Engineer: How does a small helical binder grip a surface that mixes long, positively charged side chains with greasy patches and exposed backbone? That is the problem posed by this site on a GAF domain-containing protein from Streptomyces.

The target sequence is MFDATSGTHQLAHLRAQTPARLARVHELGLFSEPDAEFDRFASALARESGTEEAMAMVNFLGDRQYFAGLWVPPSARIDGAVTMSRVMSLEHGWCPEVVDRGKALPLYDVCLSPRFRTNEVANEFGIRTYMGAPLFDPQDPTLPIGTVCVIGKRPRPKDDGAEMLAFIKSRAEQAQFLLNRRVHELL

The starting binder is MKLTKKEKEVLKIVKENNSEDLIKKLSKKSGVPLDDVDYAYQYVAAVGNDNPDAIDELRILAKDFDKL

Predicted complex (target, then binder):
């Protein structure tokens, strides 16, 4: 547990919005089953990302994280099969920060940050690079409900940061369009 | 969008140096939470001033530098 008096960020907005986010992701059918359209989106994210051996997700956050879309590289598969869980706690990774701040985050090398490098995803799973951008409730653009993100086990060059930001924001816009259309069709 | 002289100086320092010691010192001297200083620092280090969002983080960070 981090020392709050030394200035540790508390994810207060994320926690306050949890009931609303959970209700929305359940209503949208995005929190309990893999989504073929979002899996295909994640595959394109990884392929286009410029991240070596990229893993990519379309992630929805409630009281936990759920990867409605997921793609892993062949090197991360066991006998050709994806064995990674689609469920993750809110304490893991950097997507909770993206949702809490409502703002895209390009981390070319997470180990250069005294804060981000302490996350178990970096320490235990060896993730060195991250980019993520928020997705918003189609009916409430002030409510972040998820992310699109790409991770990799090798850092990217410092000079890639601006490209990472532009890429992930552009792809979040595309994913947002898919999400908006899905809500429109339910109404 | 036009940067002040201080903001240009901070951008150069952050782009040239990724210093955990400086990030911690900034937090201590400014009274701004470490997580927030680090967030702005890493964002500016990665993106510089190439995006309006990065310019906002640079301006926040420059205020932290004023406390050194």
């Amino acid at each position: 547990m981090f020392d709050a008096t030394s200035g540790t960020h508390q994810l207060a907005h994320l926690r306050a919005q949890t009931p609303a986010r959970l209700a929305r992701v359940h209503e949208l059918g995005l929190f309990s089953e893999p989504d073929a359209e979002f899996d295909r989106f994640a595959s394109a994210l990884a392929r286009e990302s410029g991240t070596e051996e990229a893993m990519a997700m379309v992630n929805f956050l409630g009281d936990r994280q759920y990867f409605a879309g997921l793609w892993v590289p062949p090197s991360a598969r066991i006998d050709g099969a994806v064995t990674m869980s689609r469920v993750m706690s809110l304490e893991h990774g950097w997507c909770p920060e993206v949702v809490d701040r409502g703002k895209a985050l390009p981390l070319y090398d997470v180990c250069l940050s005294p804060r981000f490098r302490t996350n178990e995803v970096a320490n235990e799973f060896g993730i060195r690079t991250y980019m993520g951008a928020p997705l918003f409730d189609p009916q409430d653009p002030t409510l972040p409900i998820g992310t699109v993100c790409v991770i990799g086990k090798r850092p990217r060059p410092k000079d890639d940061g601006a490209e990472m930001l532009a890429f992930i924001k552009s792809r979040a816009e595309q994913a947002q369009f898919l999400l908006n259309r899905r809500v429109h069709e339910l109404l | 969008m036009k940067l002040t002289k201080k903001e240009k100086e901070v951008l150069k320092i952050v782009k040239e140096n990724n210093s955990e010691d400086l990030i911690k010192k900034l937090s201590k001297k400014s009274g701004v939470p470490l997580d927030d200083v680090d967030y702005a620092y890493q964002y500016v280090a990665a993106v510089g001033n190439d995006n309006p969002d990065a310019i906002d983080e640079l301006r926040i960070l420059a205020k932290d530098f004023d406390k050194l």

Analyst: It has to pair charges and satisfy backbone groups while fitting against the nonpolar parts. Every structure and binding outcome here is computed, not measured.

Engineer: With D36T and A45K, is the binder predicted to hold the target more firmly?

Analyst: No, less firmly. In the binder's third helix, Thr36 trades aspartate's salt bridge with target Arg101 for a hydrogen bond to target Gln10. Lys45, like the alanine, only brushes target Tyr108. The lost charge pair may matter, but the mutations are not separated, and the starting design stays.

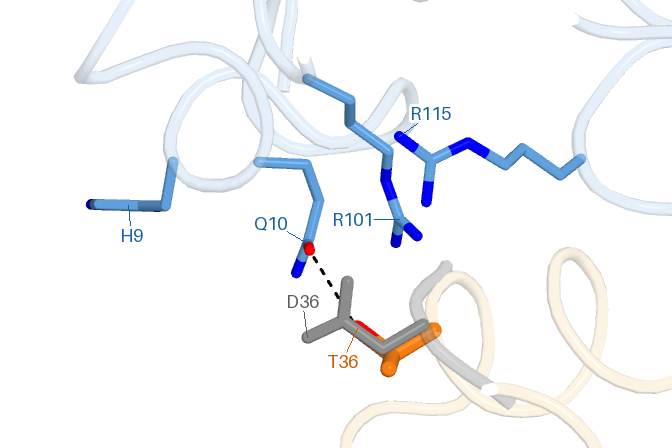
D36T near target Gln10, Arg101 and Arg115, with the old side chain gray, the new one orange and target residues blue. Throughout, dashed lines are the polar contacts of just the one model drawn; the discussion ignores those that don't recur across predictions.

Engineer: Could D64A weaken the interaction?

Analyst: Unlikely; predicted binding stays similar. Position 64, in the binder's fourth helix, makes no lasting target contact as aspartate or alanine, which probably explains the tolerance. The mutation is not kept.

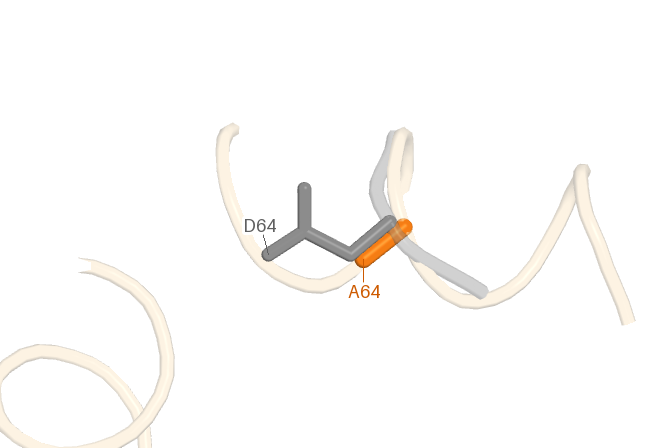
D64A, with no target residue close enough to draw.

Engineer: Does the variant with N18H and N51D still hold on as well as before?

Analyst: Yes, and it is predicted to hold better. Both sit in binder loops. His18 keeps asparagine's packing against target Leu112 and adds a hydrogen bond to its backbone. Asp51 still rests on target Leu165, and its new negative charge pairs with target Lys169. Either addition could help, and both carry forward in the best design so far.

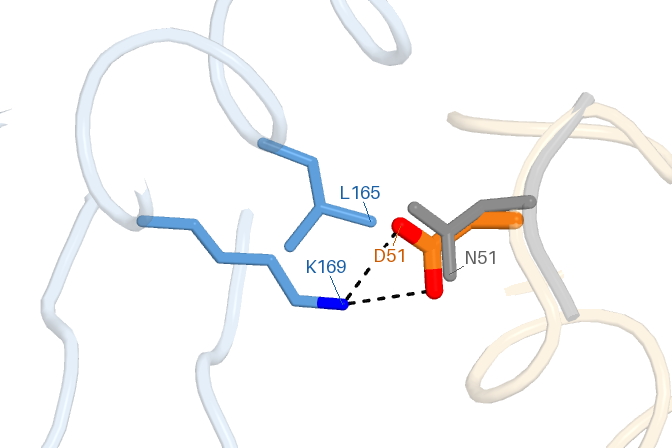
N51D beside target Leu165 and Lys169.

Engineer: Is binding with A45G stronger or weaker?

Analyst: Weaker, by prediction. Alanine and glycine alike only graze target Tyr108 and Lys158, so local contacts explain little. Glycine may loosen the binder's third helix, and binder Tyr43 and Asp53 both lose contacts with target Lys103. Ala45 stays.

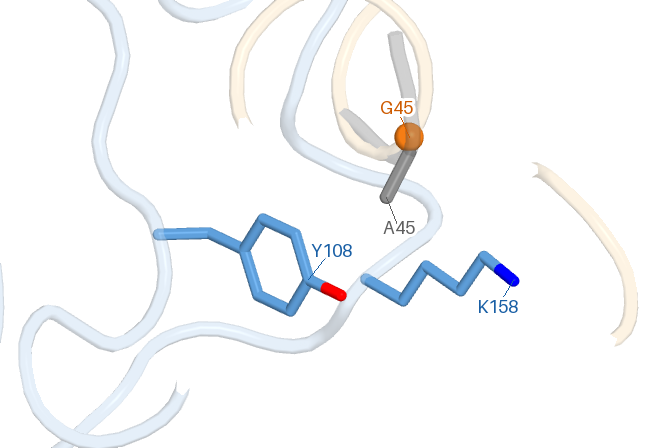
A45G near target Tyr108 and Lys158.

Engineer: Would you estimate that E20Y improves, impairs or maintains binding?

Analyst: It likely impairs it, by a wide margin. Glu20, in the binder's second helix, lies against target Pro114 and forms a salt bridge with target Arg117. Tyrosine keeps the packing but has no charge to offer the arginine, and several backbone hydrogen bonds vanish elsewhere. The acid appears important and is retained.

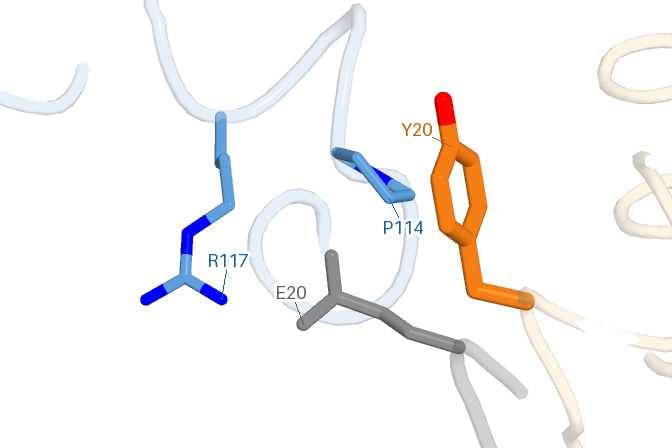
E20Y beside target Pro114 and Arg117.

Engineer: True or false: relative to the best design so far, Y43Q favors binding.

Analyst: False; predicted binding is much weaker. From the binder's third helix, Tyr43 packs against target Lys103, Ala104, Leu105, Pro106 and Leu165, and hydrogen-bonds to the Ala104 backbone. Glutamine preserves that bond but loses the packing, suggesting that the polar contact is insufficient without the broad ring.

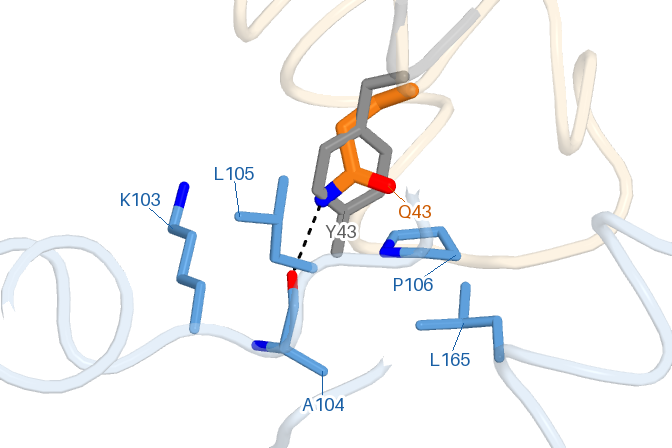
Y43Q among target Lys103, Ala104, Leu105, Pro106 and Leu165.

Engineer: Would D36N with E57H give a firmer hold?

Analyst: No, a far looser one is expected. Binder Asp36, here only skimming target Arg101 and Arg115, becomes an asparagine with no stable contact. In the fourth helix, His57 loses glutamate's packing and salt bridge with target Lys103. The binder shifts and its Tyr43 loses contacts too. Removing acids from a basic surface is a plausible cause, though neither mutation is isolated.

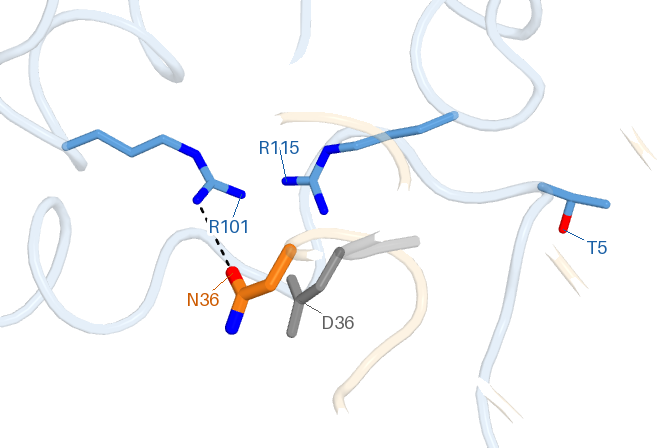
D36N near target Thr5, Arg101 and Arg115.

Engineer: Could Y43M weaken the interaction?

Analyst: Yes, it likely weakens it greatly. Of the tyrosine's target partners, methionine keeps only Pro106, and the hydrogen bond to Ala104 goes. Taken with glutamine, this suggests that neither a flexible greasy chain nor a polar one replaces a ring with a hydroxyl. Binder Tyr43 stays.

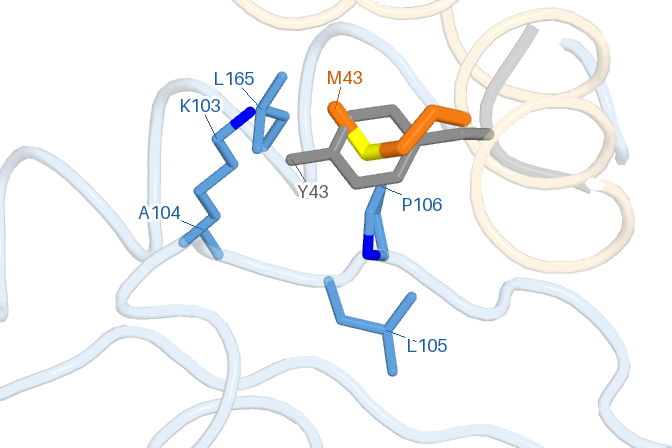
Y43M among target Lys103, Ala104, Leu105, Pro106 and Leu165.

Engineer: Does the Y39G variant hold on as well as before?

Analyst: No, it is predicted to hold far less well. Tyr39, a helical turn from binder Tyr43, lies against target Arg101, Leu105 and Phe116. With glycine, the binder cannot be placed reliably, so there are no new contacts to describe. Losing the ring and making the helix more flexible could both contribute.

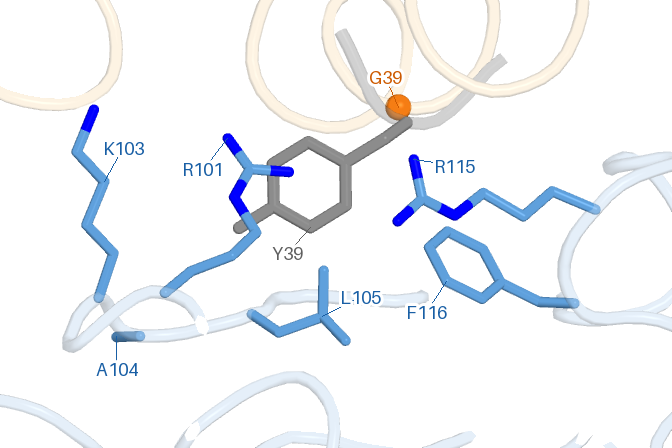
Y39G with target Arg101, Leu105, Phe116 and their neighbors.

Engineer: Stronger or weaker with E16D and E57D?

Analyst: Much weaker in the model. Position 16, in the binder's first helix, goes from no regular contact to grazing target Lys158. The shorter Asp57 still pairs with target Lys103 and adds Arg101, but no longer packs on the lysine. Binder His18 and Gln42 lose their hold on target Leu112. Keeping the charges is apparently not enough, though either mutation could be responsible.

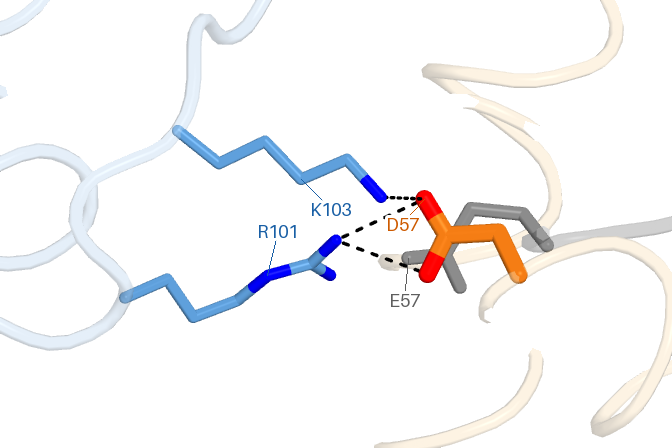
E57D beside target Arg101 and Lys103.

Engineer: What is your estimate for V47E with D56E?

Analyst: The pair likely impairs binding severely. Val47, in the binder's third helix, fits against target Ala162 and Leu165; glutamate keeps only Ala162 and brings charge to a nonpolar patch. In the fourth helix, Glu56 forms a salt bridge with target Lys103, which aspartate hardly reached. That gain may be outweighed by the poorer packing and by hydrogen bonds lost at target Leu112.

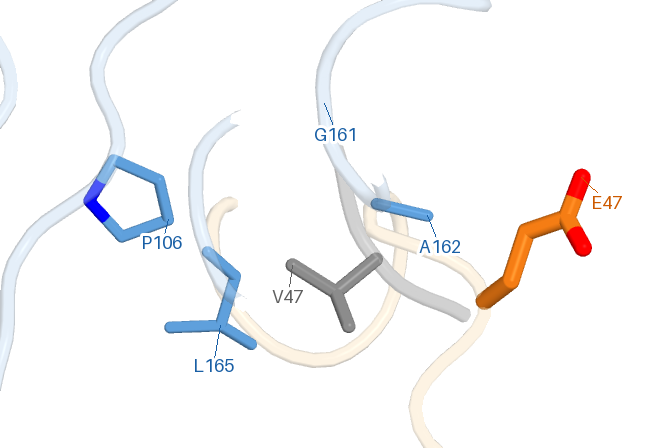
V47E near target Pro106, Gly161, Ala162 and Leu165.

Engineer: True or false: D50K favors binding.

Analyst: True, as predicted. Asp50, in the loop after the binder's third helix, scarcely meets target Ala162, whereas lysine packs against it. No salt bridge appears, so the benefit may come from lysine's long hydrocarbon stem, even as binder Asp38 and Tyr39 shed some packing. Lys50 joins His18 and Asp51 in the best design so far.

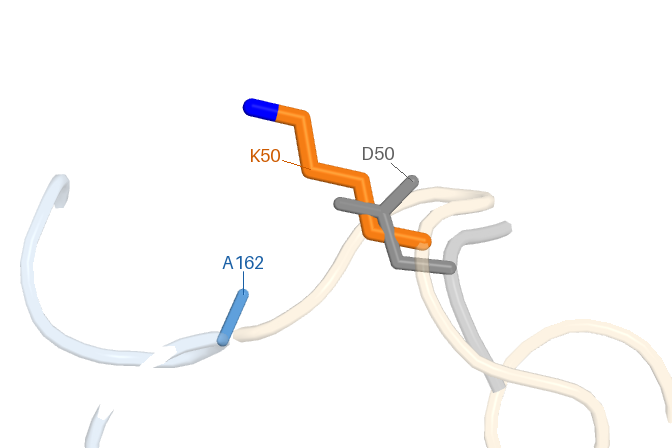
D50K beside target Ala162.

Engineer: Would I23L and E57K make the grip firmer?

Analyst: No, the predicted grip is much weaker. Leu23, in the binder's second helix, packs on target Pro114, which isoleucine only grazed. Lys57, however, loses glutamate's contacts with target Lys103, and binder Tyr43 also stops packing there. Repulsion between the lysines is a reasonable suspicion, but the leucine's share is unknown.

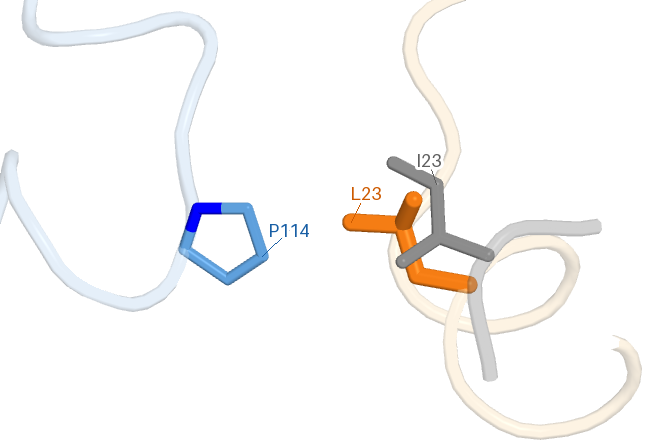
I23L beside target Pro114.

Engineer: Could H18D with D51N weaken the interaction?

Analyst: Yes, it likely does. Binder Asp18 loses histidine's packing and backbone hydrogen bond at target Leu112. Binder Asn51 still touches target Leu165 but cannot form the salt bridge with Lys169. This supports keeping His18 and Asp51 without showing which matters more.

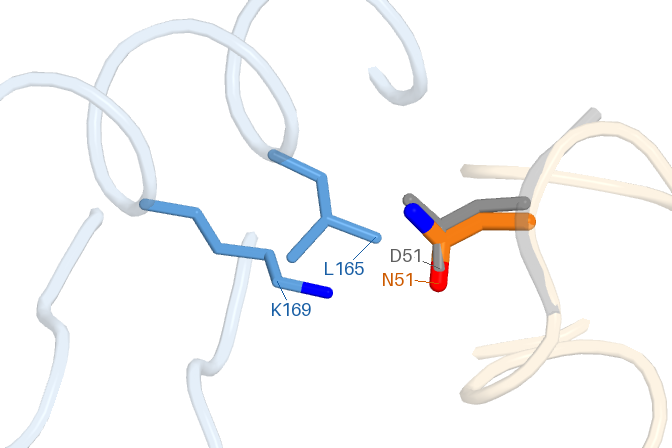
D51N beside target Leu165 and Lys169.

Engineer: Does the D53E variant hold on as well as before?

Analyst: No, it is expected to hold much less well. Asp53, in the binder's fourth helix, pairs with target Lys169, packs on target Lys103 and hydrogen-bonds to it through the binder's backbone. Glutamate keeps the salt bridge and packing but loses the hydrogen bond, while binder Tyr43 loses much of its packing. The extra methylene seems to upset a close fit.

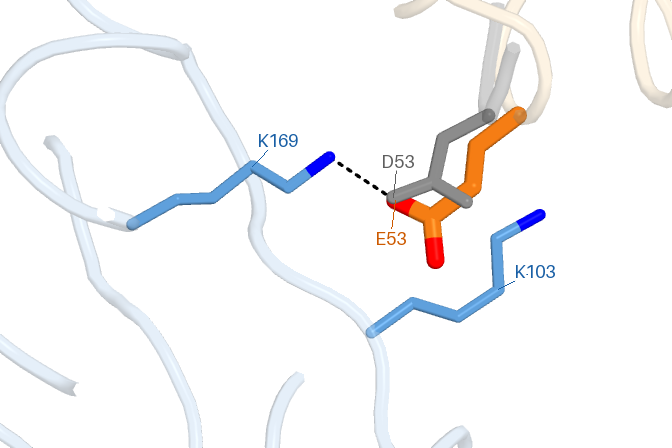
D53E beside target Lys103 and Lys169.

Engineer: Stronger or weaker with D35T and A46L?

Analyst: Weaker, in the prediction. Both lie in the binder's third helix. Thr35 replaces a salt bridge to target Arg115 with hydrogen bonds to Arg115 and Gln10. Leu46 extends alanine's contact with target Tyr108 to Leu107 and Phe116. But the binder shifts, its His18 leaves target Leu112, and its Lys15 loses a backbone hydrogen bond to target Lys158. The local gains may come at the expense of the overall fit.

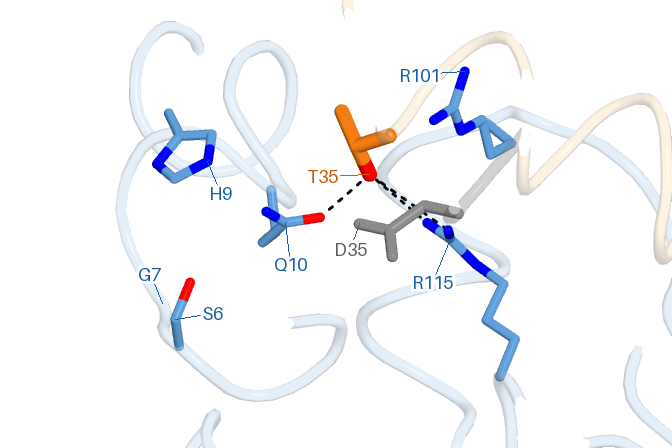
D35T near target Gln10, Arg101 and Arg115.

Engineer: Do V47M and E57Y improve, impair or maintain binding?

Analyst: They likely impair it greatly. Binder Val47 had packed on target Ala162 and Leu165, and binder Glu57 had paired with target Lys103. The new design has no dependable placement on the target, so contacts cannot explain the result. Extra bulk and lost charge are both possibilities.

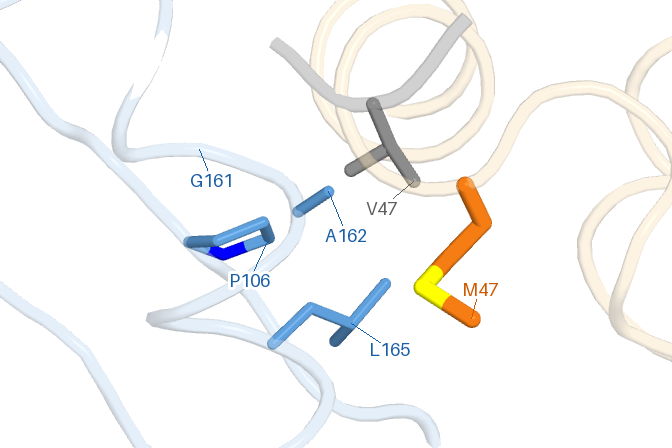
V47M near target Pro106, Gly161, Ala162 and Leu165.

Engineer: True or false: Y39I favors binding.

Analyst: False; it is predicted to disfavor it. Binder Tyr39 now packs on target Glu97, Arg101 and Leu105; isoleucine keeps Arg101 and otherwise meets Arg115 and Phe116. Nearby, binder Asp35 and Asp36 lose their salt bridges, although Glu57 gains one with target Arg101. Unlike glycine, isoleucine still fills some space, but the ring appears to fit better and stays.

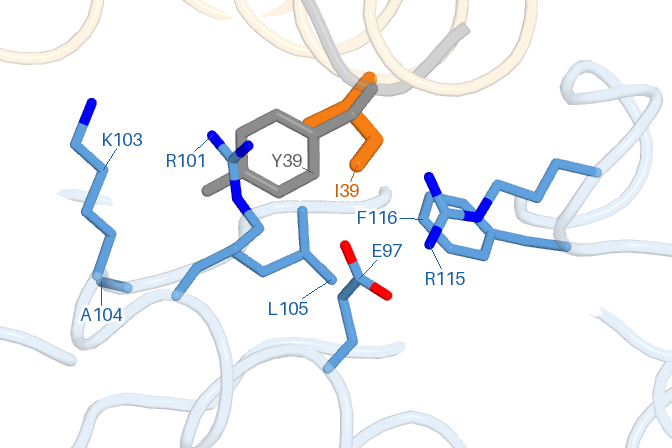
Y39I with target Glu97, Arg101, Leu105, Arg115, Phe116 and their neighbors.

Engineer: Which design comes out best overall?

Analyst: The one carrying N18H, D50K and N51D. It is predicted to bind far better than the start, with a confidently modelled interface.

Its sequence is MKLTKKEKEVLKIVKENHSEDLIKKLSKKSGVPLDDVDYAYQYVAAVGNKDPDAIDELRILAKDFDKL

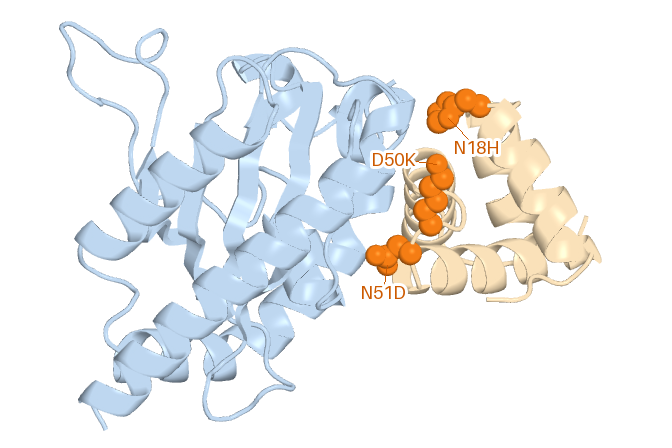
The final complex, with the target pale blue, the binder pale orange and side chains that differ from the start as orange spheres.

Engineer: So what does this target want from a binder?

Analyst: The predictions favor a third helix with tyrosines at 39 and 43, lying over the target's stretch from Arg101 to Pro106. Beside them, compact Ala46 and Val47 meet target Tyr108, Ala162 and Leu165, though their replacements appear only in paired mutations. Binder Lys50 adds packing at Ala162. Binder His18 and Gln42 hydrogen-bond to the target's Leu112 backbone, and binder Asp38 to target Ser113 and Arg115.

Around that core, the favored design sets acids against the target's positive charges: Glu20 at Arg117, Asp35 at Arg115, Asp36 at Arg101, Glu57 at Lys103, and Asp51 and Asp53 at Lys169. The evidence is clearest for Glu20 and Asp53, whose mutations stand alone. The predictions argue against replacing either tyrosine, putting glycine in the third helix, removing the charge at 20 or lengthening the acid at 53, and against accepting a new contact that displaces established ones.